# Fitting an antibody to a TusA family sulfurtransferase

A tryptophan, with its broad double ring, stands out among the valines, alanines and charged residues on the strands of this site. The target is a sulfurtransferase TusA family protein from a Deltaproteobacteria bacterium, and the binder is an antibody Fv. All structures and binding outcomes here come from computation, not from measurement.

Target: MHRLRAGHRDDLRARVTPPLELDLRGVKCPLSWAKAKVRLEALPRGAELDLLLDDPQAVRDIPRAAEAAGHHVVAVAHETERWRIRIEA

Starting binder: VH: QVQLVQSGAEVKKPGASVKVSCRASGYTLTTSKMHWVRQAPGQGLEWMGWSIALFGLTNYTQKFQGRVTLTTDTSINTAYMELSRLRPDDTAVYYCARGPGWEKKKYALDPWGQGTLVTVSS VL: QSVLTQPPSASGSPGQSVTISCTGTSNDVGYIDSLSWYQHHPGKAPKLMIYEVNKRFSGVPDRFSGSKSGNTASLTVSGLQAEDEADYYCNSRYNPRQLVFGGGTKLTVL

Modelled complex:
Amino acid sequence: MHRLRAGHRDDLRARVTPPLELDLRGVKCPLSWAKAKVRLEALPRGAELDLLLDDPQAVRDIPRAAEAAGHHVVAVAHETERWRIRIEA
Amino acid sequence: QVQLVQSGAEVKKPGASVKVSCRASGYTLTTSKMHWVRQAPGQGLEWMGWSIALFGLTNYTQKFQGRVTLTTDTSINTAYMELSRLRPDDTAVYYCARGPGWEKKKYALDPWGQGTLVTVSS
Amino acid sequence: QSVLTQPPSASGSPGQSVTISCTGTSNDVGYIDSLSWYQHHPGKAPKLMIYEVNKRFSGVPDRFSGSKSGNTASLTVSGLQAEDEADYYCNSRYNPRQLVFGGGTKLTVL
Repeated sequence: MHRLRAGHRDDLRARVTPPLELDLRGVKCPLSWAKAKVRLEALPRGAELDLLLDDPQAVRDIPRAAEAAGHHVVAVAHETERWRIRIEA
Repeated sequence: QVQLVQSGAEVKKPGASVKVSCRASGYTLTTSKMHWVRQAPGQGLEWMGWSIALFGLTNYTQKFQGRVTLTTDTSINTAYMELSRLRPDDTAVYYCARGPGWEKKKYALDPWGQGTLVTVSS
Repeated sequence: QSVLTQPPSASGSPGQSVTISCTGTSNDVGYIDSLSWYQHHPGKAPKLMIYEVNKRFSGVPDRFSGSKSGNTASLTVSGLQAEDEADYYCNSRYNPRQLVFGGGTKLTVL
């Protein structure tokens, strides 16, 4: 059995869970919101989802639609050639 | 480095409005939440609300609904808080504060502006 | 709905330790992990000291520490120095969209 080495101070009781991601680059509104909405509705309350967006209309509209649907915009970043928006369900 | 610089002190009469400015430097304010907090004389800090300029989203406590307007002028990287129908108990120091960015402390406020004293008296 | 309760004052002598509490109602237990501590010297801007209960903000001396037990968060200042004399506020989420401050604690260094 291959394990993480103890010399790395790693705590085997917990694994770092990467943020949930939904890549919507290349998807335009309204389909981008439809996909985001379905994913958010499937998450437990308080779970976070990162949306990757490159459509300018989606960047402006999806955060508003998410707030109106009862989700919460936590953070936004403008990364190289994309936007990343964290929403709490 | 990152700074928020607020407008100077104001004296207003009851019933008037005040508009406090908060100029950001060292970052672009459109993508982070800007929070507003006040402190009346002899009182603690009171959270008022936030805005995210990029999305046109705002949130205020019930106490300030209908009296607070938060706007942003992106050409000069400046946020504004306007409080209308002023009362003497609105006398306070008003602060702007930057909400969390992406990989920064969650739900924490840093930095803060230096504060703007607004005095409401007849 | 929920209120963060702090003692109005605390004191200690130079070199000693003092602990300031911040207690939420049972409805606030779910947000305690978002709790931050701020230092406020009169006439200056508030300064973030601790976030997410126990994480020191950049540049904050390690003599400042945070902890929690149940509904109560605590700020401990060890090795008290004269410049630690200030008001201290806890802050956390009130609901998914809003924040709330505790009433503040005036720390006096004797």

Numbering runs sequentially along each chain, and VH or VL marks a binder residue. Each candidate is made from, and compared with, the template: the best design so far. Only a higher-ranking candidate passes its substitutions on.

## Candidate 1

Problem: What follows from changing VH Lys106 and VL Arg97 both to His?

Solution: Predicted affinity decreases. In the template, VH Lys106 forms a salt bridge with target Glu48. VL Arg97 forms another with target Glu67, hydrogen-bonds to the backbone of Glu67 and His71, and rests against His72. The candidate cannot be placed reliably. Histidine is shorter and mostly uncharged, so it probably serves these glutamates poorly.

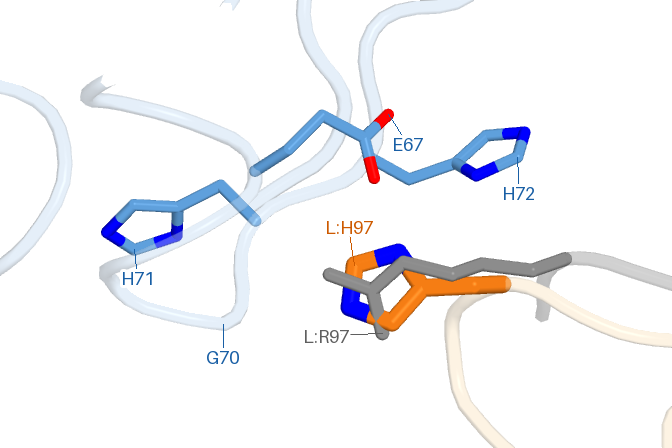
VL Arg97 to His near target Glu67, His71 and His72, with the old side chain gray, the new one orange and target residues blue. Each close-up shows one of several predicted models, with close polar atoms joined by dashes; the text follows the consensus of the predictions, so the two can differ.

## Candidate 2

Problem: How does VH Thr31 to Ile fare?

Solution: The ranking is essentially unchanged. In CDR-H1, threonine touches target Val76, and the more hydrophobic isoleucine also reaches Trp83. Meanwhile VH Phe55 loses contact with target Ile85, which may offset the addition.

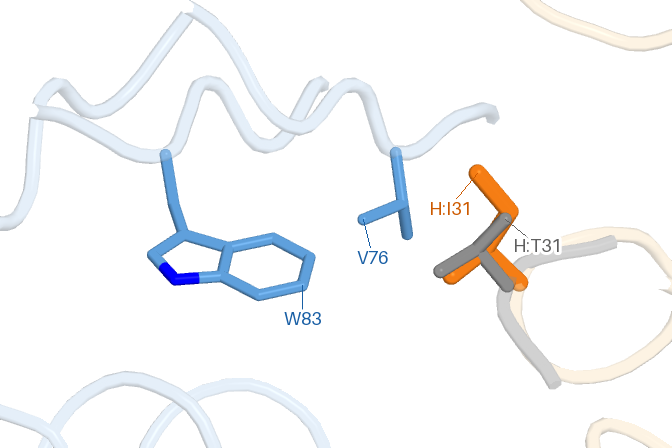
VH Thr31 to Ile beside target Val76 and Trp83.

## Candidate 3

Problem: What do VH Thr30 to Glu and VH Leu54 to Val do together?

Solution: They give a predicted gain, and this becomes the template. Neither residue at VH 30 holds a lasting target contact, and valine in CDR-H2 lies against target Trp83 as leucine does. The contacts do not explain the gain, and neither substitution can be credited alone.

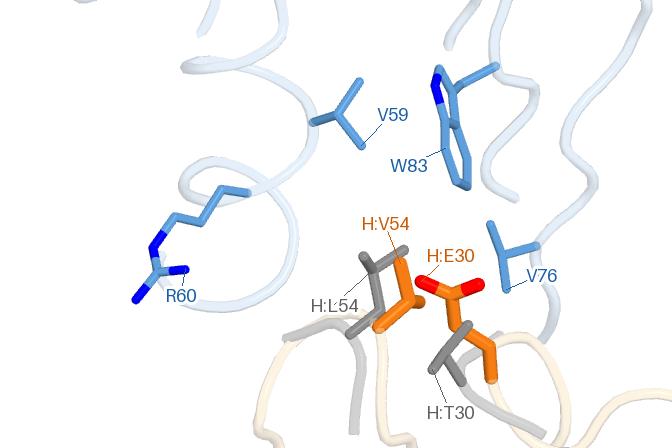
VH Leu54 to Val and VH Thr30 to Glu, with target Val59, Arg60, Val76 and Trp83.

## Candidate 4

Problem: What happens with VL Pro96 to Gln?

Solution: The candidate is a better predicted binder and takes over as template. Proline in CDR-L3 only grazes target His72 and Glu88. Glutamine settles against His72 and hydrogen-bonds to the Glu88 side chain and the backbone of Glu88 and Ala89, although VL Arg97 loses touch with target Gly70. A long, polar side chain seems to suit the end of this strand.

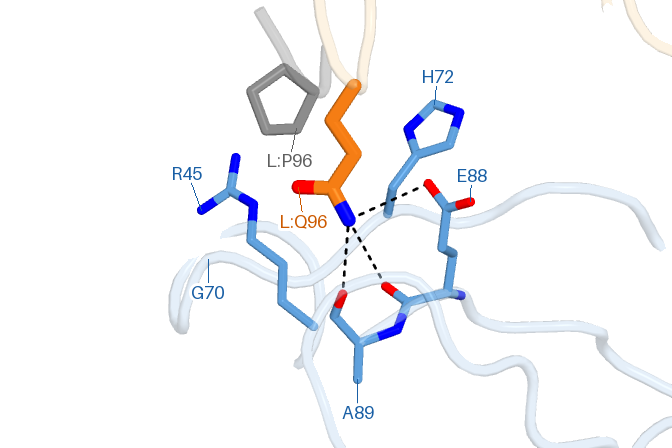
VL Pro96 to Gln near target His72, Glu88 and Ala89.

## Candidate 5

Problem: What if VH Thr31 to Ile is paired with VH Gly56 to Pro?

Solution: Predicted affinity decreases sharply. In this template, VH Thr31 contacts target Val76 and Trp83, and the VH Gly56 backbone hydrogen-bonds to target Arg64. No dependable binding arrangement emerges for the candidate. Since the isoleucine is neutral on an earlier template, suspicion falls on proline, whose ring may distort CDR-H2.

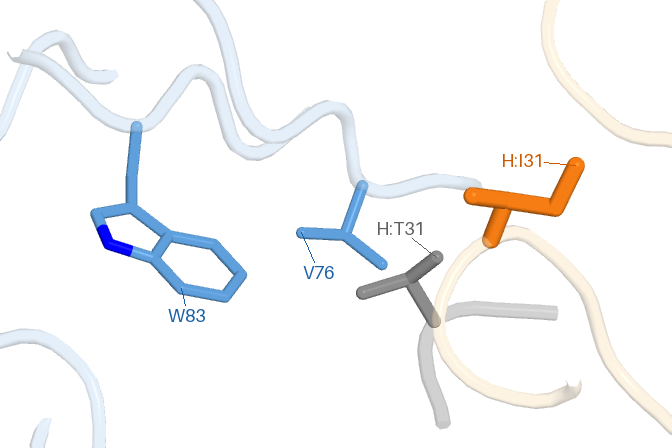
VH Thr31 to Ile near target Val76 and Trp83, with the variant laid onto the template's pose.

## Candidate 6

Problem: How do VH Gly56 to Leu and VL Gln96 to Thr compare with the template?

Solution: The pair ranks lower. Leucine merely brushes target Arg64, without glycine's backbone hydrogen bond. Threonine skims target Gly70, His72 and Glu88, apparently too short for glutamine's hydrogen bonds. VH Trp102 also loses target Ile85, and VL Arg97 its bond to the target His71 backbone. Either substitution could contribute.

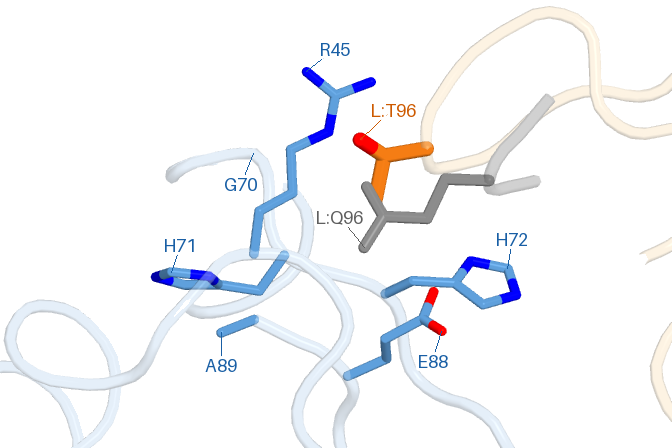
VL Gln96 to Thr near target Gly70, His72, Glu88 and Ala89.

## Candidate 7

Problem: What comes of VH Leu57 to Gln with VL Lys55 to Arg?

Solution: The result is a large predicted loss. Leucine lies across target Pro63, Arg64 and Glu67 on a helix, whereas glutamine keeps only Glu67. VH Val54 gains target Val76, but VH Thr31, Trp50 and Phe55 lose target Trp83, His72 and Val59, respectively. VL 55, in CDR-L2, has no stable contact either way, so the polar replacement on the helix is the likelier cause.

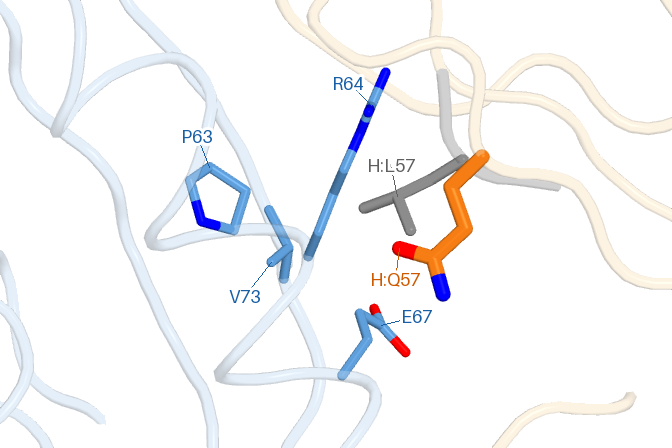
VH Leu57 to Gln beside target Pro63, Arg64 and Glu67.

## Candidate 8

Problem: What is the effect of VH Leu57 to Asp plus VL Arg97 to Gly?

Solution: By the model, this candidate is far less likely to bind. Its position on the target is uncertain. Aspartate could put negative charge near target Glu67 where leucine offers a nonpolar surface, and glycine cannot supply arginine's salt bridge to that same glutamate. Both may matter.

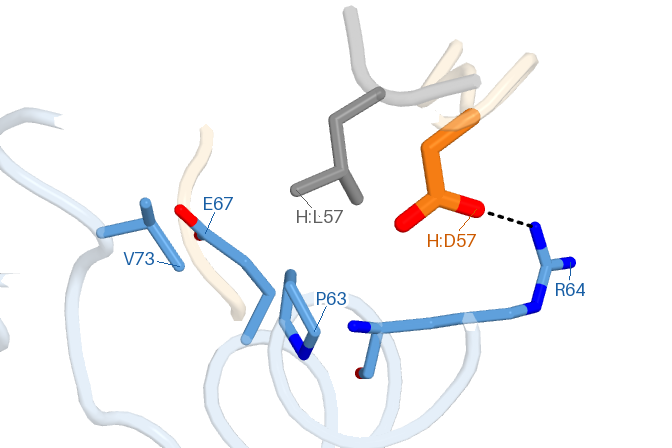
VH Leu57 to Asp with target Pro63, Arg64 and Glu67.

## Candidate 9

Problem: Does VH Gly56 to Thr alter the ranking?

Solution: Predicted affinity stays about level. The backbone hydrogen bond to target Arg64 fades to a glancing contact, and VH Trp102 loses target Ile85. Both contacts therefore look dispensable. They also vanish in candidate 6, which hints that its loss comes from VL 96, though leucine at VH 56 is not tested alone.

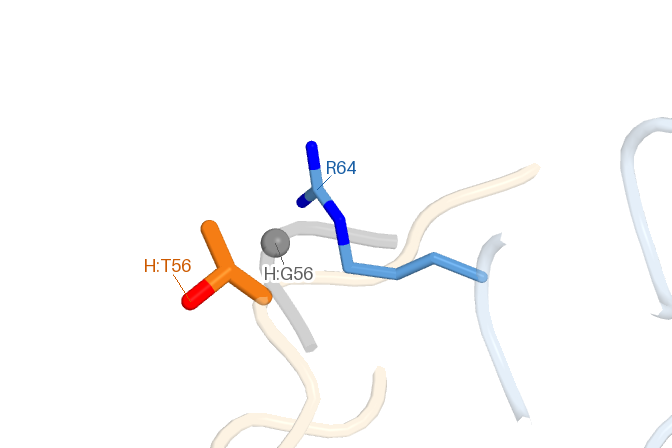
VH Gly56 to Thr beside target Arg64.

## Candidate 10

Problem: Where does VL Arg97 to Lys rank?

Solution: It ranks higher and becomes the template. Lysine keeps the salt bridge to target Glu67, the hydrogen bonds to the Glu67 and His71 backbone, and the contact with His72. VH Gly56 loses its bond to target Arg64. Retaining a long, positive side chain plausibly preserves the network, but the contacts do not show why lysine outranks arginine.

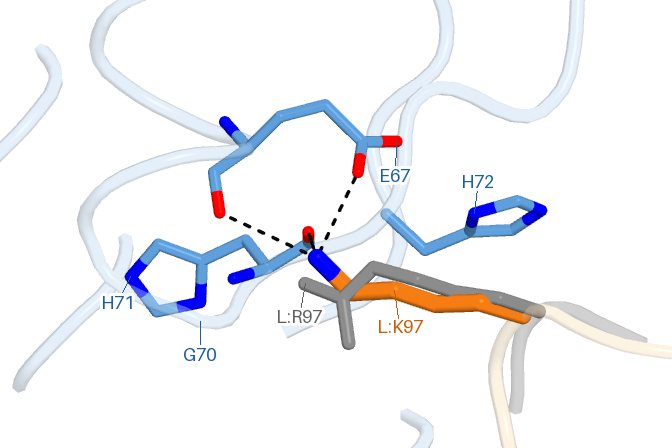
VL Arg97 to Lys among target Glu67, Gly70, His71 and His72.

## Candidate 11

Problem: What does VH Trp102 to Pro do?

Solution: It makes a much poorer predicted binder. From CDR-H3, tryptophan spreads over target Asp50, Ala75, Val76, Ala77, Arg84, Ile85 and Arg86. Proline gives up Asp50 and Ile85 and meets Arg86 through a backbone hydrogen bond instead. VH Ile52 and Tyr107 pick up target Val73 and Val74, respectively, while VH Thr31 loses target Val76 and VL Gln96 its bond to the target Glu88 side chain. The small ring apparently cannot cover these strands as tryptophan does.

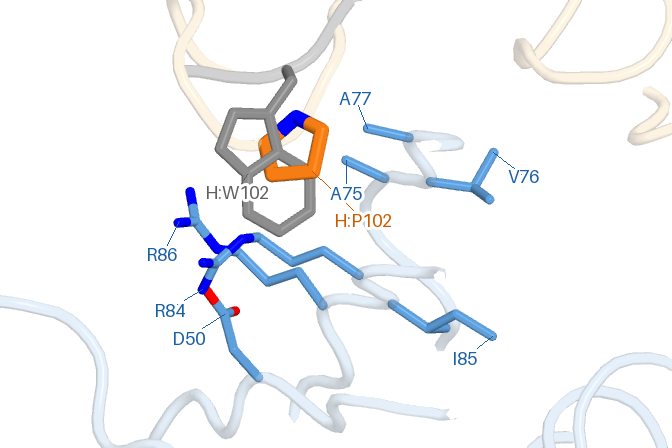
VH Trp102 to Pro over target Asp50, Ala75 to Ala77 and Arg84 to Arg86.

## Candidate 12

Problem: What results from VH Leu57 to Met alongside VH Tyr107 to Gly?

Solution: The ranking falls steeply. Methionine preserves leucine's contacts with target Pro63, Arg64 and Glu67, while glycine drops tyrosine's faint ones with target His72, Val74 and Glu88. The binder shifts, and VH Thr31, Phe55 and Trp102 lose target Trp83, Val59 and Asp50, respectively. Tyrosine may brace CDR-H3, though methionine cannot be cleared.

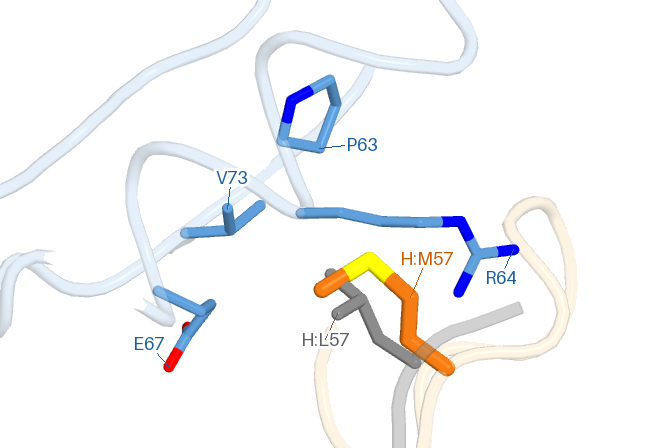
VH Leu57 to Met against target Pro63, Arg64 and Glu67.

## Candidate 13

Problem: Does VL Asp33 to Asn make a difference?

Solution: There is no clear predicted change. Neither residue at this CDR-L1 position keeps a contact with the target, which probably explains why removing the charge matters little.

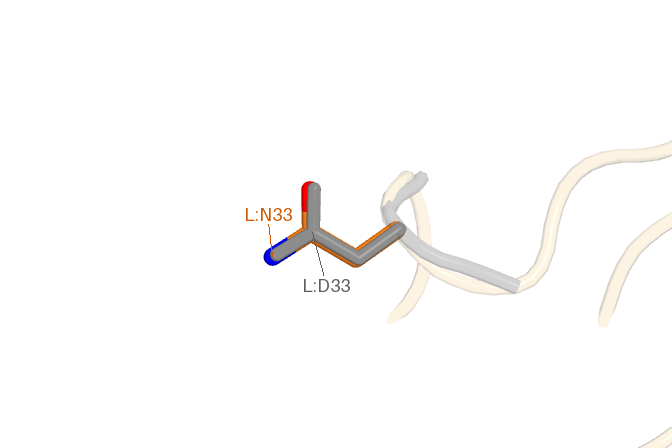
VL Asp33 to Asn, with no target residue close enough to draw.

## Candidate 14

Problem: What happens when VH Trp102 and VH Lys106 both become Pro?

Solution: Predicted affinity decreases greatly. Of tryptophan's broad footprint, only target Val76 and Ala77 remain. At VH 106, the salt bridge to target Glu48 gives way to a slight touch on Val74. The neighbouring VH Ile52, VH Thr31 and VL Gln96 respond as in candidate 11. Replacing the tryptophan is already costly alone, so the lysine's share is unclear.

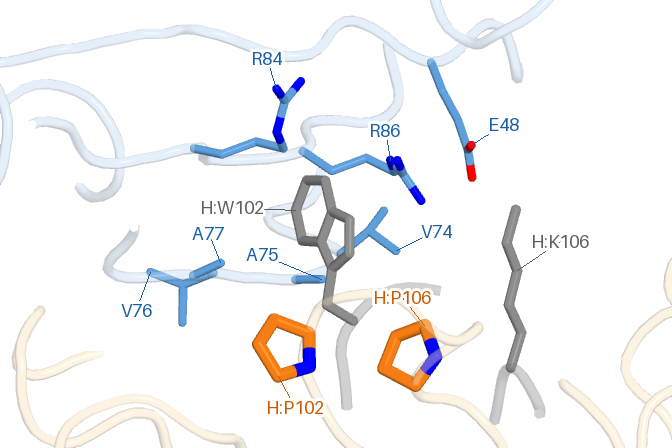
VH Trp102 to Pro and VH Lys106 to Pro, with target Glu48, Val74, Val76 and Ala77.

## Candidate 15

Problem: How does the binder respond to VH Phe55 to Leu and VH Leu57 to Ala?

Solution: A large predicted loss follows. In the template, phenylalanine nestles among target Val59, Pro63, Val73, Val76 and Ile85, with leucine alongside on the helix. The model finds no convincing placement for the candidate. Shrinking both side chains probably leaves this hydrophobic patch underfilled.

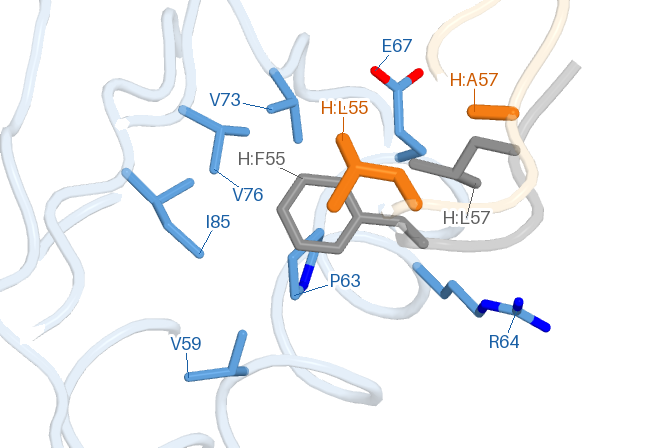
VH Phe55 to Leu and VH Leu57 to Ala, with target Val59, Pro63, Arg64, Val73, Val76 and Ile85.

## Candidate 16

Problem: What is the outcome of VH Ile52 to Met?

Solution: The candidate is less likely to bind, by the model. Isoleucine in CDR-H2 hardly reaches target Val76. The longer methionine contacts target Val73 and Ala75, but VH Leu57 loses target Pro63. The added reach may nudge the loop away from a more useful contact.

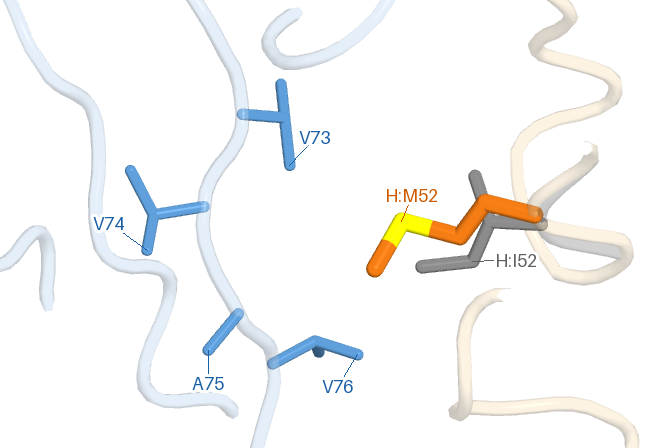
VH Ile52 to Met near target Val73, Ala75 and Val76.

## The final design

Candidate 10 is the best overall, ranking far above the start with a confidently predicted interface. It carries VH Thr30 to Glu, VH Leu54 to Val, VL Pro96 to Gln and VL Arg97 to Lys.

Final binder: VH: QVQLVQSGAEVKKPGASVKVSCRASGYTLETSKMHWVRQAPGQGLEWMGWSIAVFGLTNYTQKFQGRVTLTTDTSINTAYMELSRLRPDDTAVYYCARGPGWEKKKYALDPWGQGTLVTVSS VL: QSVLTQPPSASGSPGQSVTISCTGTSNDVGYIDSLSWYQHHPGKAPKLMIYEVNKRFSGVPDRFSGSKSGNTASLTVSGLQAEDEADYYCNSRYNQKQLVFGGGTKLTVL

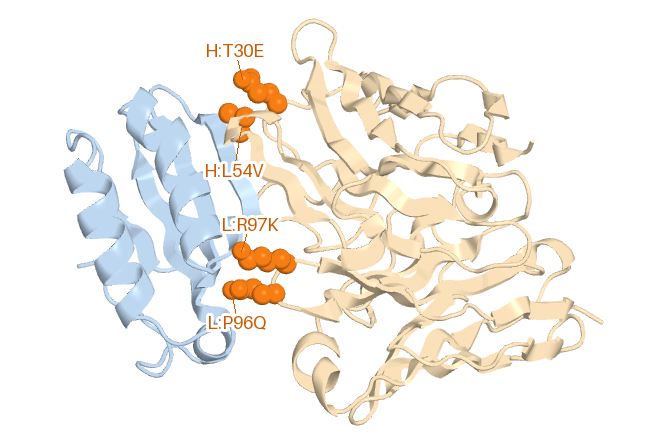
The whole final complex, with the target pale blue, the binder pale orange and side chains that differ from the start as orange spheres.

## What this target wants

The predictions favor a large aromatic at VH 102, across the target strands around Val76 and Arg86. They also favor keeping VH Phe55 in the hydrophobic patch between helix and strands, and VH Leu57 against target Pro63, although these two are only changed in pairs of substitutions. Small, branched VH Thr31 and Val54 meet target Trp83.

Around that core, the model prefers lysine at VL 97 for target Glu67 and the nearby backbone, and glutamine at VL 96 for target Glu88 and Ala89. VH Lys106 and VL Arg93 supply positive partners for target Glu48 and Glu88, and VH Lys33 hydrogen-bonds to target His72 and the Val73 backbone.

The predictions argue against proline at VH 102 and methionine at VH 52. On the weaker evidence of paired substitutions, also avoid proline at VH 56, small or polar residues at VH 57, glycine at VH 107, and removing the positive charges that face the target's glutamates.